# Designing a nanobody against a DUF4404 domain-containing protein

The target is a DUF4404 domain-containing protein from Methylococcaceae.

Target sequence: MAEKEVSEALFKLRTEVEKLEQGHPELRNKLEGLLEKLENRFEAGADGQHLQLVDEVRETVERFEVEHPTATAVVAEFLQVLSSIGV

Starting nanobody, numbered sequentially along the chain: QVKLQESGGGLVQPGGSLRLSCASSVPVSSFSFTGWYRQAPGKQRELVAGIYRNGVAAYADSVKGRFTISRDDAKNTVFLQMNSLTTEDTAVYYCNALGNTGGRRTDYWGQGTQVTVSS

The two are predicted to dock like this:
């Protein structure tokens, strides 16, 4: 996976997380924490271990989607962008 | 101890250009990410541009093609060139940098610089 494509995806994830600040601050903080883990893993290099983290993040975020039905549009977009990193 | 200082804001007519600077008291290459946010009165803050340590720049759709972020490591400064400005770009612009100390992310913010686009 090219560094540029991953960096652009991480930026997009950050823009989605910011949409939640006013209406869903608790969810925003949870997603921010997951995004920080992804960004730190990417900075350490793409050696295959980032794919395991992406899978763990996806599973966690899927639970958030069920738990926060009023934020489904942002969570769905987060999941879609996250899938592009896992490829 | 890390300080970020924005400059370059001001009043400009639609269609005009401005260049914002974010000077850092530490090497900008030490940040994993440096970005520009903006906030208009009564609106939510939005991320408009960022540059990662590896030099990759990314932009929000609303500014893509008009704004360019760049990093000058020798000057410890990140720039935002803003072209083809419209009244929709009026906001306070904030520089943000993400440091990593002992595996923990640390956010640094400037105080903001006002950009006003008015005919």
């Amino acid at each position: 996976m090219a560094e540029k494509e991953v960096s652009e995806a991480l930026f997009k994830l950050r823009t989605e997380v910011e949409k939640l600040e006013q209406g869903h601050p608790e969810l925003r903080n949870k997603l921010e924490g997951l995004l920080e883990k992804l960004e730190n893993r990417f900075e350490a290099g793409a050696d295959g271990q980032h794919l395991q983290l992406v899978d763990e993040v996806r599973e966690t975020v899927e639970r958030f989607e069920v738990e926060h039905p009023t934020a489904t549009a942002v969570v769905a977009e987060f999941l879609q962008v996250l899938s592009s990193i896992g490829v | 101890q890390v300080k970020l200082q924005e400059s370059g804001g001001g009043l400009v007519q639609p269609g005009g250009s401005l260049r914002l600077s974010c000077a850092s008291s530490v090497p900008v290459s030490s940040f994993s990410f440096t970005g520009w946010y903006r906030q208009a009165p009564g609106k939510q803050r939005e991320l408009v541009a960022g540059i990662y340590r590896n030099g990759v720049a990314a932009y929000a759709d609303s500014v893509k093609g008009r704004f360019t972020i760049s990093r000058d490591d020798a000057k410890n400064t990140v720039f935002l060139q803003m072209n083809s400005l419209t009244t929709e770009d009026t906001a306070v612009y904030y520089c943000n940098a993400l440091g990593n100390t002992g595996g923990r992310r640390t956010d640094y913010w400037g105080q903001g610089t006002q950009v006003t686009v008015s005919s």

All structures and effects on binding described here come from computation rather than experiment.

## Trial 1: A58F

A58F, in the binder's CDR2, is predicted to be severely damaging. The original alanine rests against the target's F11, and with phenylalanine in its place the model cannot position the nanobody reliably. Aromatic rings often pair well, but here there is probably too little room for another.

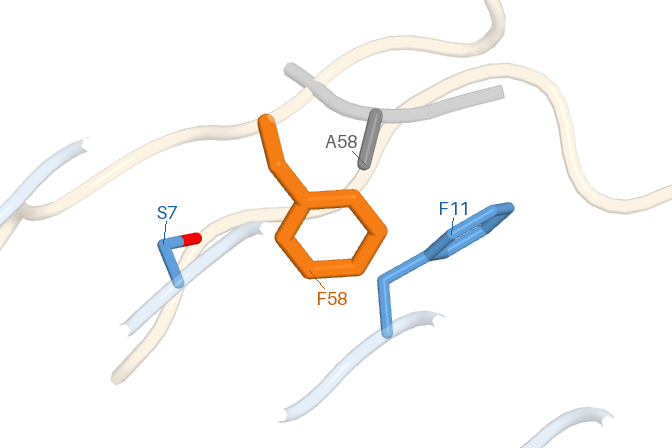
A58F beside target S7 and F11, with the old side chain in gray, the new one in orange and target residues in blue. Each close-up shows one of several predicted models, with close polar atoms joined by dashes; the description keeps to bonds found in a majority of the models.

## Trial 2: S32A+Y52D+R53S

With S32A in CDR1 and Y52D+R53S in CDR2, the nanobody is predicted to bind far more weakly than the starting design, and no dependable complex emerges. In the start, Y52 lies against target S7 and hydrogen-bonds to the backbone of target F11, while R53 forms a salt bridge with target E43, which S32 only grazes. Trading a ring and a positive charge for a carboxylate and a serine plausibly suits this acidic surface poorly.

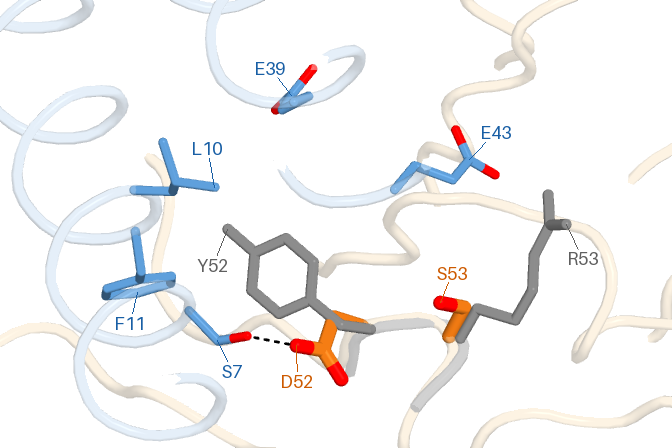
Y52D and R53S with target S7, L10, F11, E39 and E43.

## Trial 3: Y52H+V56I+A58P

These CDR2 changes are together predicted to destabilize the complex. Histidine loses the tyrosine's bond to the target F11 backbone and only brushes S7 and E43. I56 meets target E3 and S7, where valine met K4 and S7, and P58 touches target E8 as well as F11. In the binder's framework, R45 loses its salt bridge to target E21 and L47 its contact with target T15, so the cost may extend beyond the altered loop.

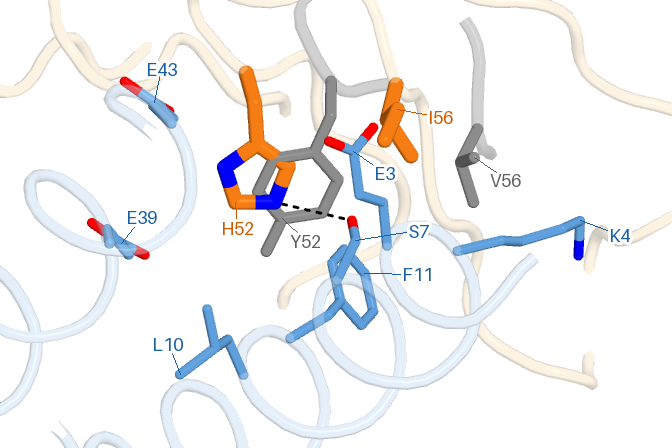
V56I and Y52H with target E3, K4, S7, L10, F11, E39 and E43.

## Trial 4: F33W

The CDR1 change F33W is predicted to bind worse. Phenylalanine sits against target F11, and tryptophan keeps that contact while also reaching target R14. However, the binder's L47 parts from target T15. The larger ring may nudge the neighboring framework out of place, offsetting what it gains.

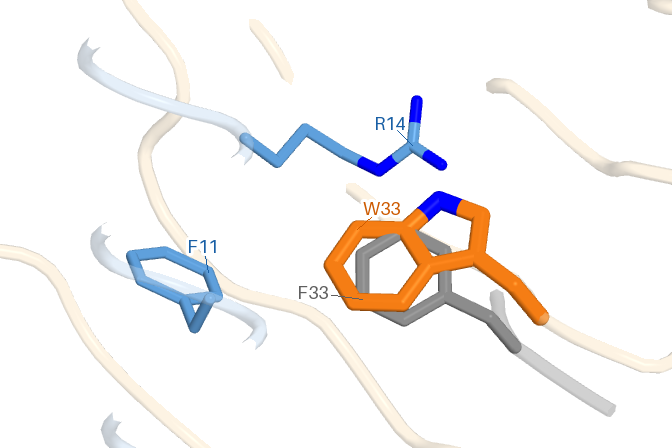
F33W next to target F11 and R14.

## Trial 5: L98I

L98I, in CDR3, is predicted to be tolerated, with no clear gain. Leucine makes only glancing contact with target R14 and E39, and isoleucine with R14 alone, while the binder's R105 picks up a salt bridge to target E36. A same-sized aliphatic residue seems interchangeable at this lightly engaged position. The starting design remains the running best.

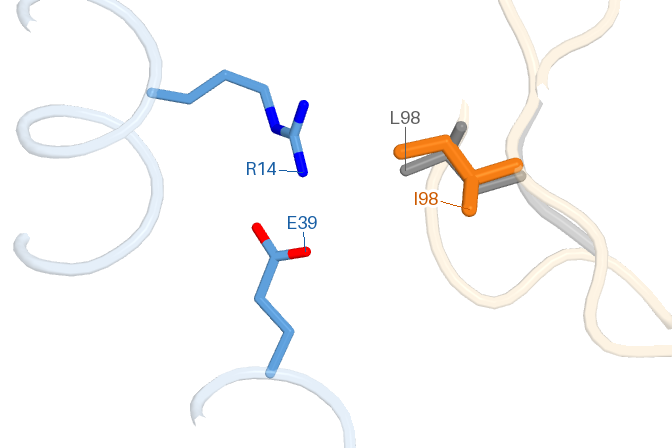
L98I with target R14 and E39.

## Trial 6: R53K+V56I+G99L

Combining R53K+V56I in CDR2 with G99L in CDR3 gives a design predicted to bind more tightly, and it becomes the running best. Lysine preserves the salt bridge to target E43 and also lays its side chain against that glutamate. Isoleucine, a carbon larger than valine, extends the contact with target K4 and S7 to E3, and the binder's S32 gains a hydrogen bond to E43.

Position 99 has no lasting contact with the target as either glycine or leucine, so any effect there is presumably indirect. All three changes are carried forward, with no way to credit one alone.

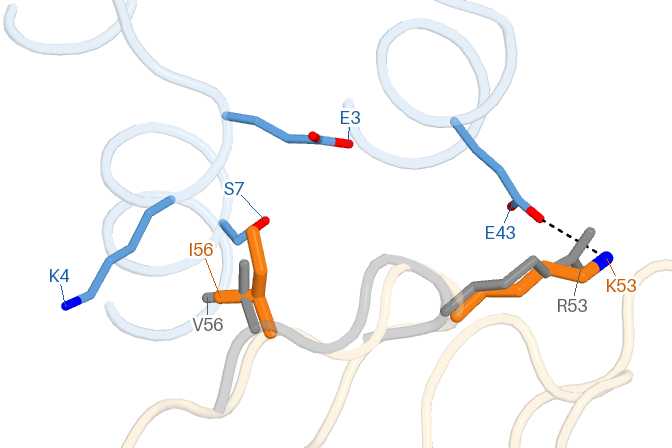
V56I and R53K with target E3, K4, S7 and E43.

## Trial 7: A57E

Binding is predicted to be essentially unchanged by A57E, in CDR2. Alanine makes no consistent contact, and glutamate only skims the target's E8. The position probably lies too far out for the added charge to matter, and the change is not kept.

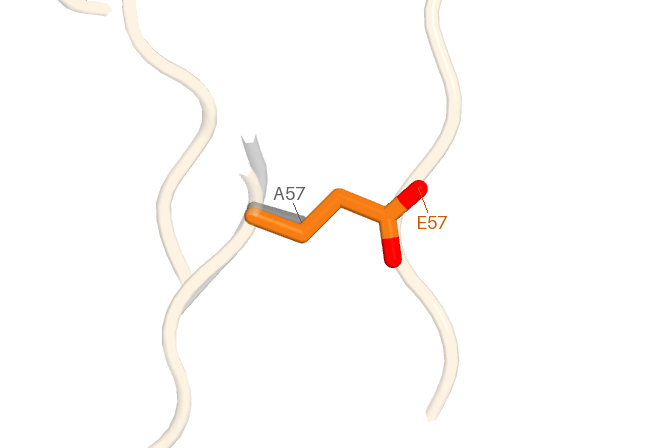
A57E, with no target residue near enough to be drawn.

## Trial 8: N54Y+Y59K+R105Y

N54Y+Y59K in CDR2, with R105Y in CDR3, is predicted to bind more weakly than the running best. The nanobody shifts on the target. N54 had hydrogen-bonded to target E3 and S7, whereas Y54 lies against E39, N40 and E43. R105 had engaged target E36, E39 and N40, whereas Y105 moves to N29, E32 and G33 and hydrogen-bonds to E36. Position 59 stays marginal.

New hydrogen bonds form in this arrangement, but the binder's F33 leaves target F11. They apparently do not make up for the original fit.

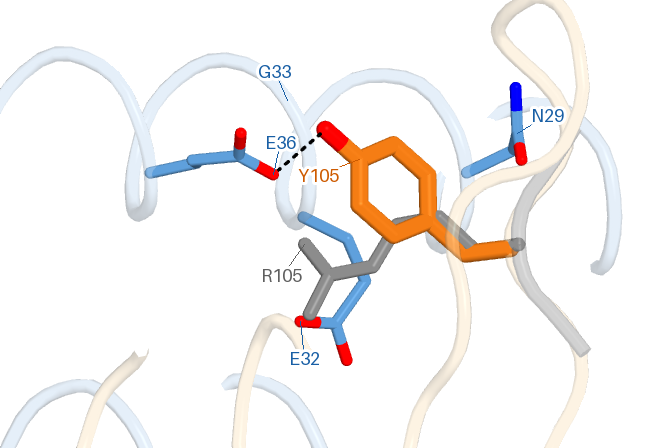
R105Y with target N29, E32, G33 and E36, the old binder superimposed on the new pose.

## Trial 9: S32T+N54D+R105Y

By the model, this set of changes across all three CDRs makes the nanobody less likely to bind. T32 keeps serine's hydrogen bond to target E43 and adds contact with E39. Y105 lies along target E36, K37 and N40, retaining a hydrogen bond to N40 but giving up the salt bridge to E39. D54 loses asparagine's bonds to target E3 and S7, perhaps because E3 repels its charge. The binder's Y52 gains a bond to target E39 and L98 reaches target E36, evidently without tipping the balance.

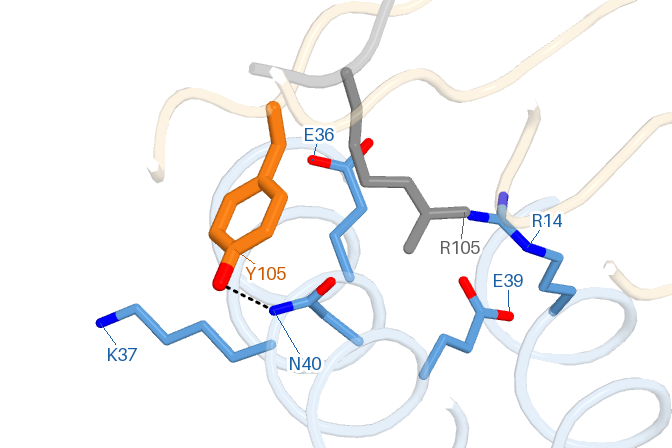
R105Y with target R14, E36, K37, E39 and N40.

## Trial 10: G50F+A58S+N100A

G50F+A58S in CDR2, with N100A in CDR3, is predicted to destabilize the complex greatly. F50 presses against target F11, which glycine scarcely reached, and S58 stays on F11 while adding hydrogen bonds to target S7. Yet the binder's F33 loses F11 and L47 loses target T15, suggesting that the new ring displaces established contacts. A100 also cannot make asparagine's hydrogen bond to target N40.

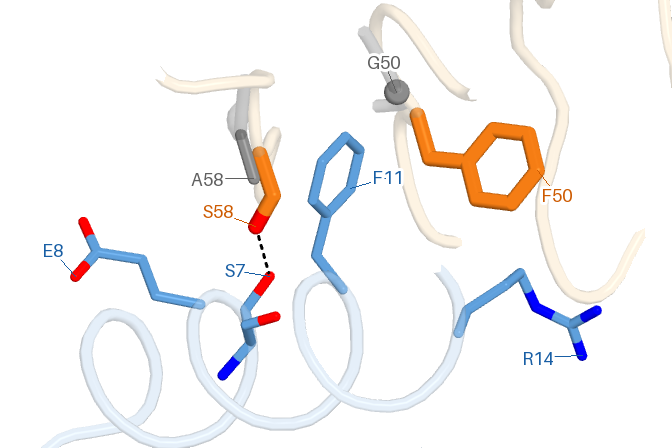
A58S and G50F with target S7, E8, F11 and R14.

## Trial 11: F33L+N54L+N100V

These changes, one in each CDR, are predicted to be very damaging. F33 covers target F11 and R14 in the running best, but leucine only grazes R14. L54 and V100 lack the amide groups that bonded to target E3 and S7 and to target N40, respectively. Each position loses its interactions, and a new salt bridge from the binder's R105 to target E36 seems little compensation.

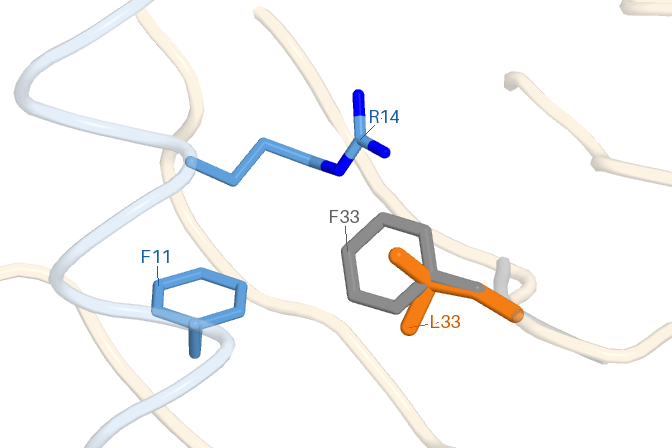
F33L beside target F11 and R14.

## Trial 12: K53L

K53L, in CDR2, is predicted to be tolerated, leaving the running best in place. Leucine still lies against target E43, although the salt bridge is gone and the binder's R105 loses a bond to the backbone of target E36. The charge pair therefore looks dispensable, as solvent-exposed salt bridges often are, and side-chain contact may be enough here.

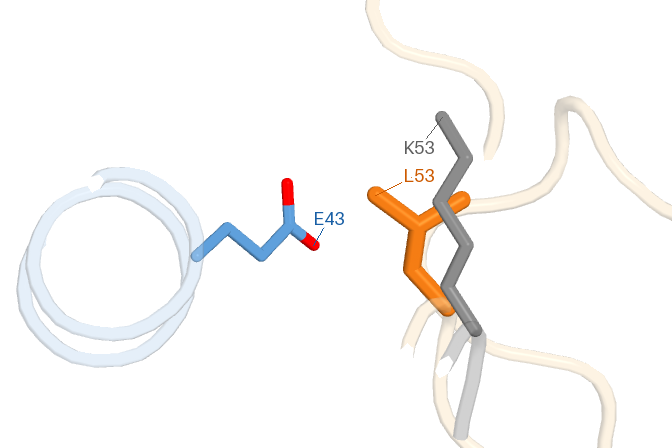
K53L next to target E43.

## Trial 13: N100Q

The nanobody is predicted to bind about equally well with N100Q, in CDR3. Glutamine offers the same amide on a longer arm and keeps the hydrogen bond to target N40, while the binder's R105 loses its own bond to that residue. Either amide appears to serve, and asparagine stays.

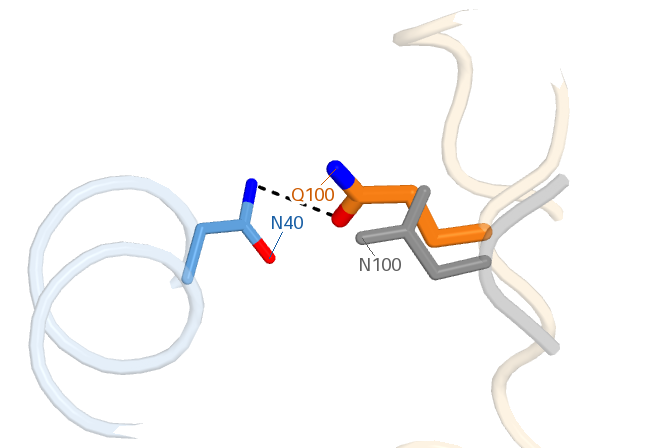
N100Q next to target N40.

## Trial 14: Y52I+Y59F+R105I

With Y52I+Y59F in CDR2 and R105I in CDR3, the design is predicted to bind much worse, and its placement becomes uncertain. Isoleucine cannot reproduce Y52's hydrogen bond to the target F11 backbone, or R105's polar bonds to target E36, E39 and N40. Y59 only brushed target F11, so the isoleucines are the likelier causes, though none of the changes is isolated.

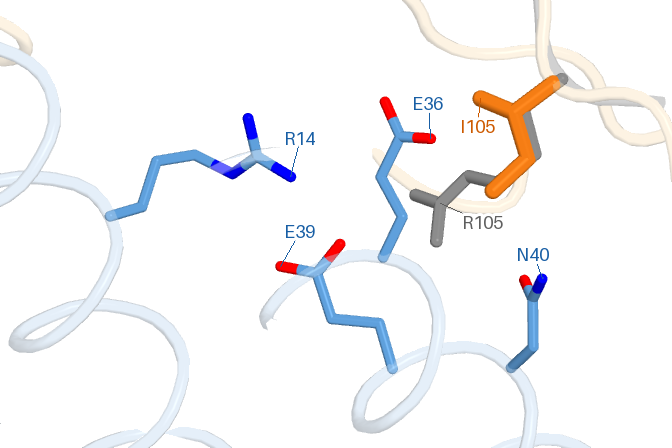
R105I with target R14, E36, E39 and N40, the variant superimposed on the earlier design's pose.

## Trial 15: R105T

R105T, in CDR3, is predicted to be advantageous and becomes the running best. Arginine formed a salt bridge with target E39 but also brought its positive charge near target R14. Threonine gives up both while still touching target E36 and hydrogen-bonding to N40. The binder's Y52 now bonds to target E39 and N100 settles against target N40, although S32 loses its bond to target E43.

Relief of repulsion by a small polar residue is a plausible explanation. Tyrosine and isoleucine also removed the charge, but their companion changes prevent a direct comparison.

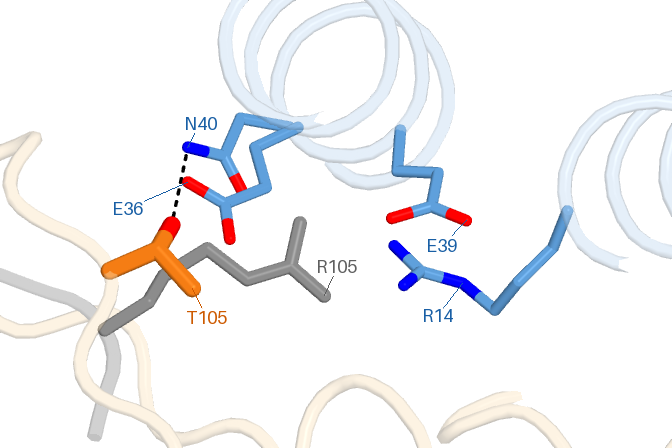
R105T with target R14, E36, E39 and N40.

## Trial 16: G50P+Y59R+G103R

G50P+Y59R in CDR2, with G103R in CDR3, is predicted to bind far more weakly, and the model finds no trustworthy arrangement. The original contacts are all faint, G50 and Y59 with target F11 and G103 with target N40, so their loss explains little. Replacing glycines, especially with proline, may strain the backbone or crowd the interface.

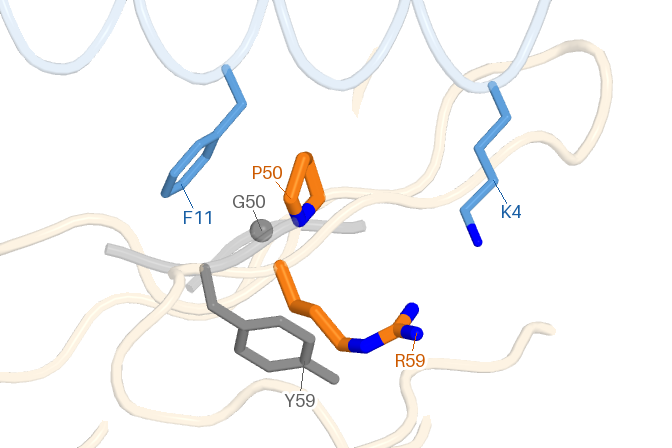
Y59R and G50P with target K4 and F11.

## Trial 17: G50Q+Y52F+L98F

By the model, G50Q+Y52F in CDR2 with L98F in CDR3 makes binding much less likely. F52 touches target S7 and L10 but, lacking a hydroxyl, loses the bonds to E39 and the F11 backbone. Q50 moves onto target F11, and F98 makes fuller contact than leucine did, with target R14 and E36.

As in the design containing G50F, the binder's F33 leaves target F11 and L47 leaves target T15, and here Q44 also loses its packing with target K19. The repetition hints that a side chain at position 50 intrudes on space the interface needs.

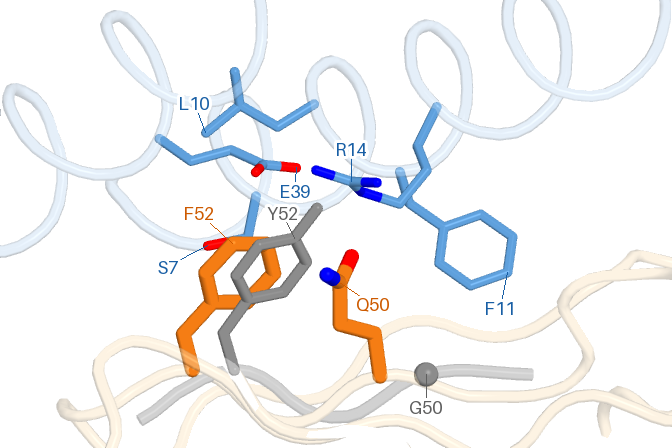
Y52F and G50Q with target S7, L10, F11, R14 and E39.

## Trial 18: G50D+Y52P+L98Y

A large loss of binding is predicted for G50D+Y52P in CDR2 with L98Y in CDR3. No reliable complex is available to inspect. Proline removes Y52's ring and hydrogen bonds, aspartate puts a charge beside the target's hydrophobic F11, and tyrosine adds bulk near target R14 and E39. Any of these could contribute.

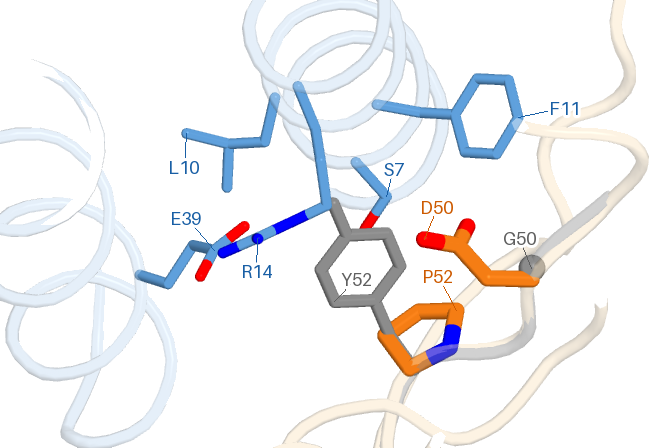
Y52P and G50D with target S7, L10, F11, R14 and E39, the variant superimposed on the earlier design's pose.

## Trial 19: L98F

On its own, the CDR3 change L98F is predicted to bind worse. Leucine lightly touches target R14 and E39, whereas phenylalanine lies firmly against R14 alone. The contacts do not explain the decline, though the tolerance of isoleucine suggests that a compact aliphatic side chain fits better than a ring.

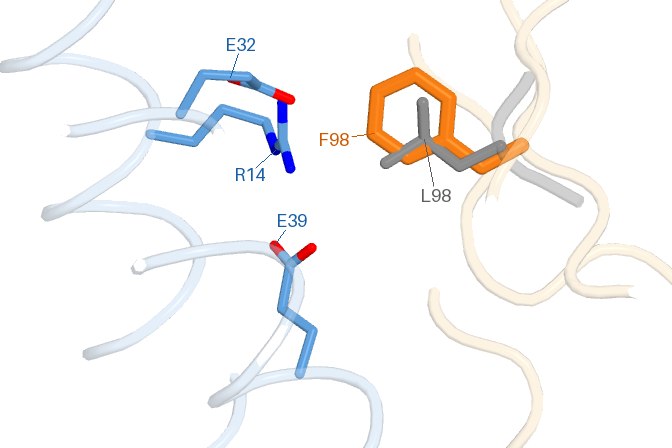
L98F with target R14, E32 and E39.

## The final design

The overall best design carries R53K+V56I+G99L+R105T. It is predicted to bind far more tightly than the start, and its interface is modelled with confidence.

Final sequence: QVKLQESGGGLVQPGGSLRLSCASSVPVSSFSFTGWYRQAPGKQRELVAGIYKNGIAAYADSVKGRFTISRDDAKNTVFLQMNSLTTEDTAVYYCNALLNTGGRTTDYWGQGTQVTVSS

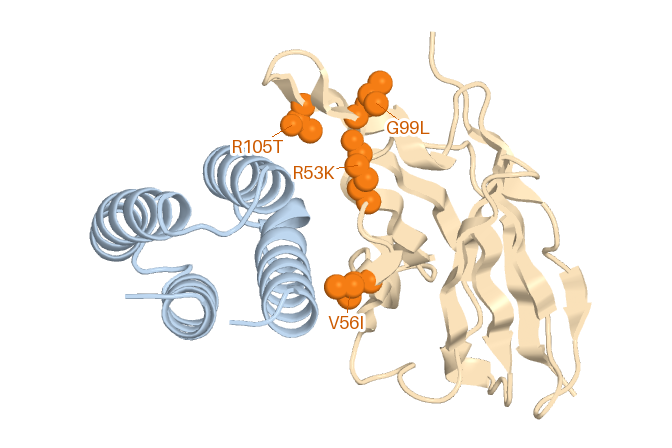
The whole final complex, with the target in pale blue, the binder in pale orange and side chains that differ from the start as orange spheres.

## What this target wants from a binder

The predictions favor a close fit around F11 on the target's helical surface, supplied by the binder's F33, L47 and A58. Phenylalanine is preferred over tryptophan at 33, and alanine over phenylalanine at 58. Glycine at 50 and tyrosine at 52 look worth preserving: every design replacing either is predicted to bind worse, although always with other changes present. Y52 offers both a ring against target S7 and hydrogen bonds to target E39 and the F11 backbone.

The binder's framework also carries part of the interface. Y37 rests on target E18, Q44 bonds to the backbone of target E18 and K19, and R45 forms salt bridges with target E18 and E21. These positions are not varied, so their preferences are untested.

Around this center, the model favors neutral polar side chains: N54 toward target S7, and asparagine or glutamine at 100 and threonine at 105 toward target N40. Lysine or leucine serves at 53 against target E43, and leucine or isoleucine at 98. I56, against target E3, K4 and S7, belongs to a favorable combination with K53 and L99 but is not tested alone.

The predictions argue against extra bulk around target F11, an aromatic ring at binder position 98, a positive charge near target R14, and stripping several hydrogen-bonding groups at once. A new contact is of doubtful value when it comes with the loss of F33 on target F11 or L47 on target T15.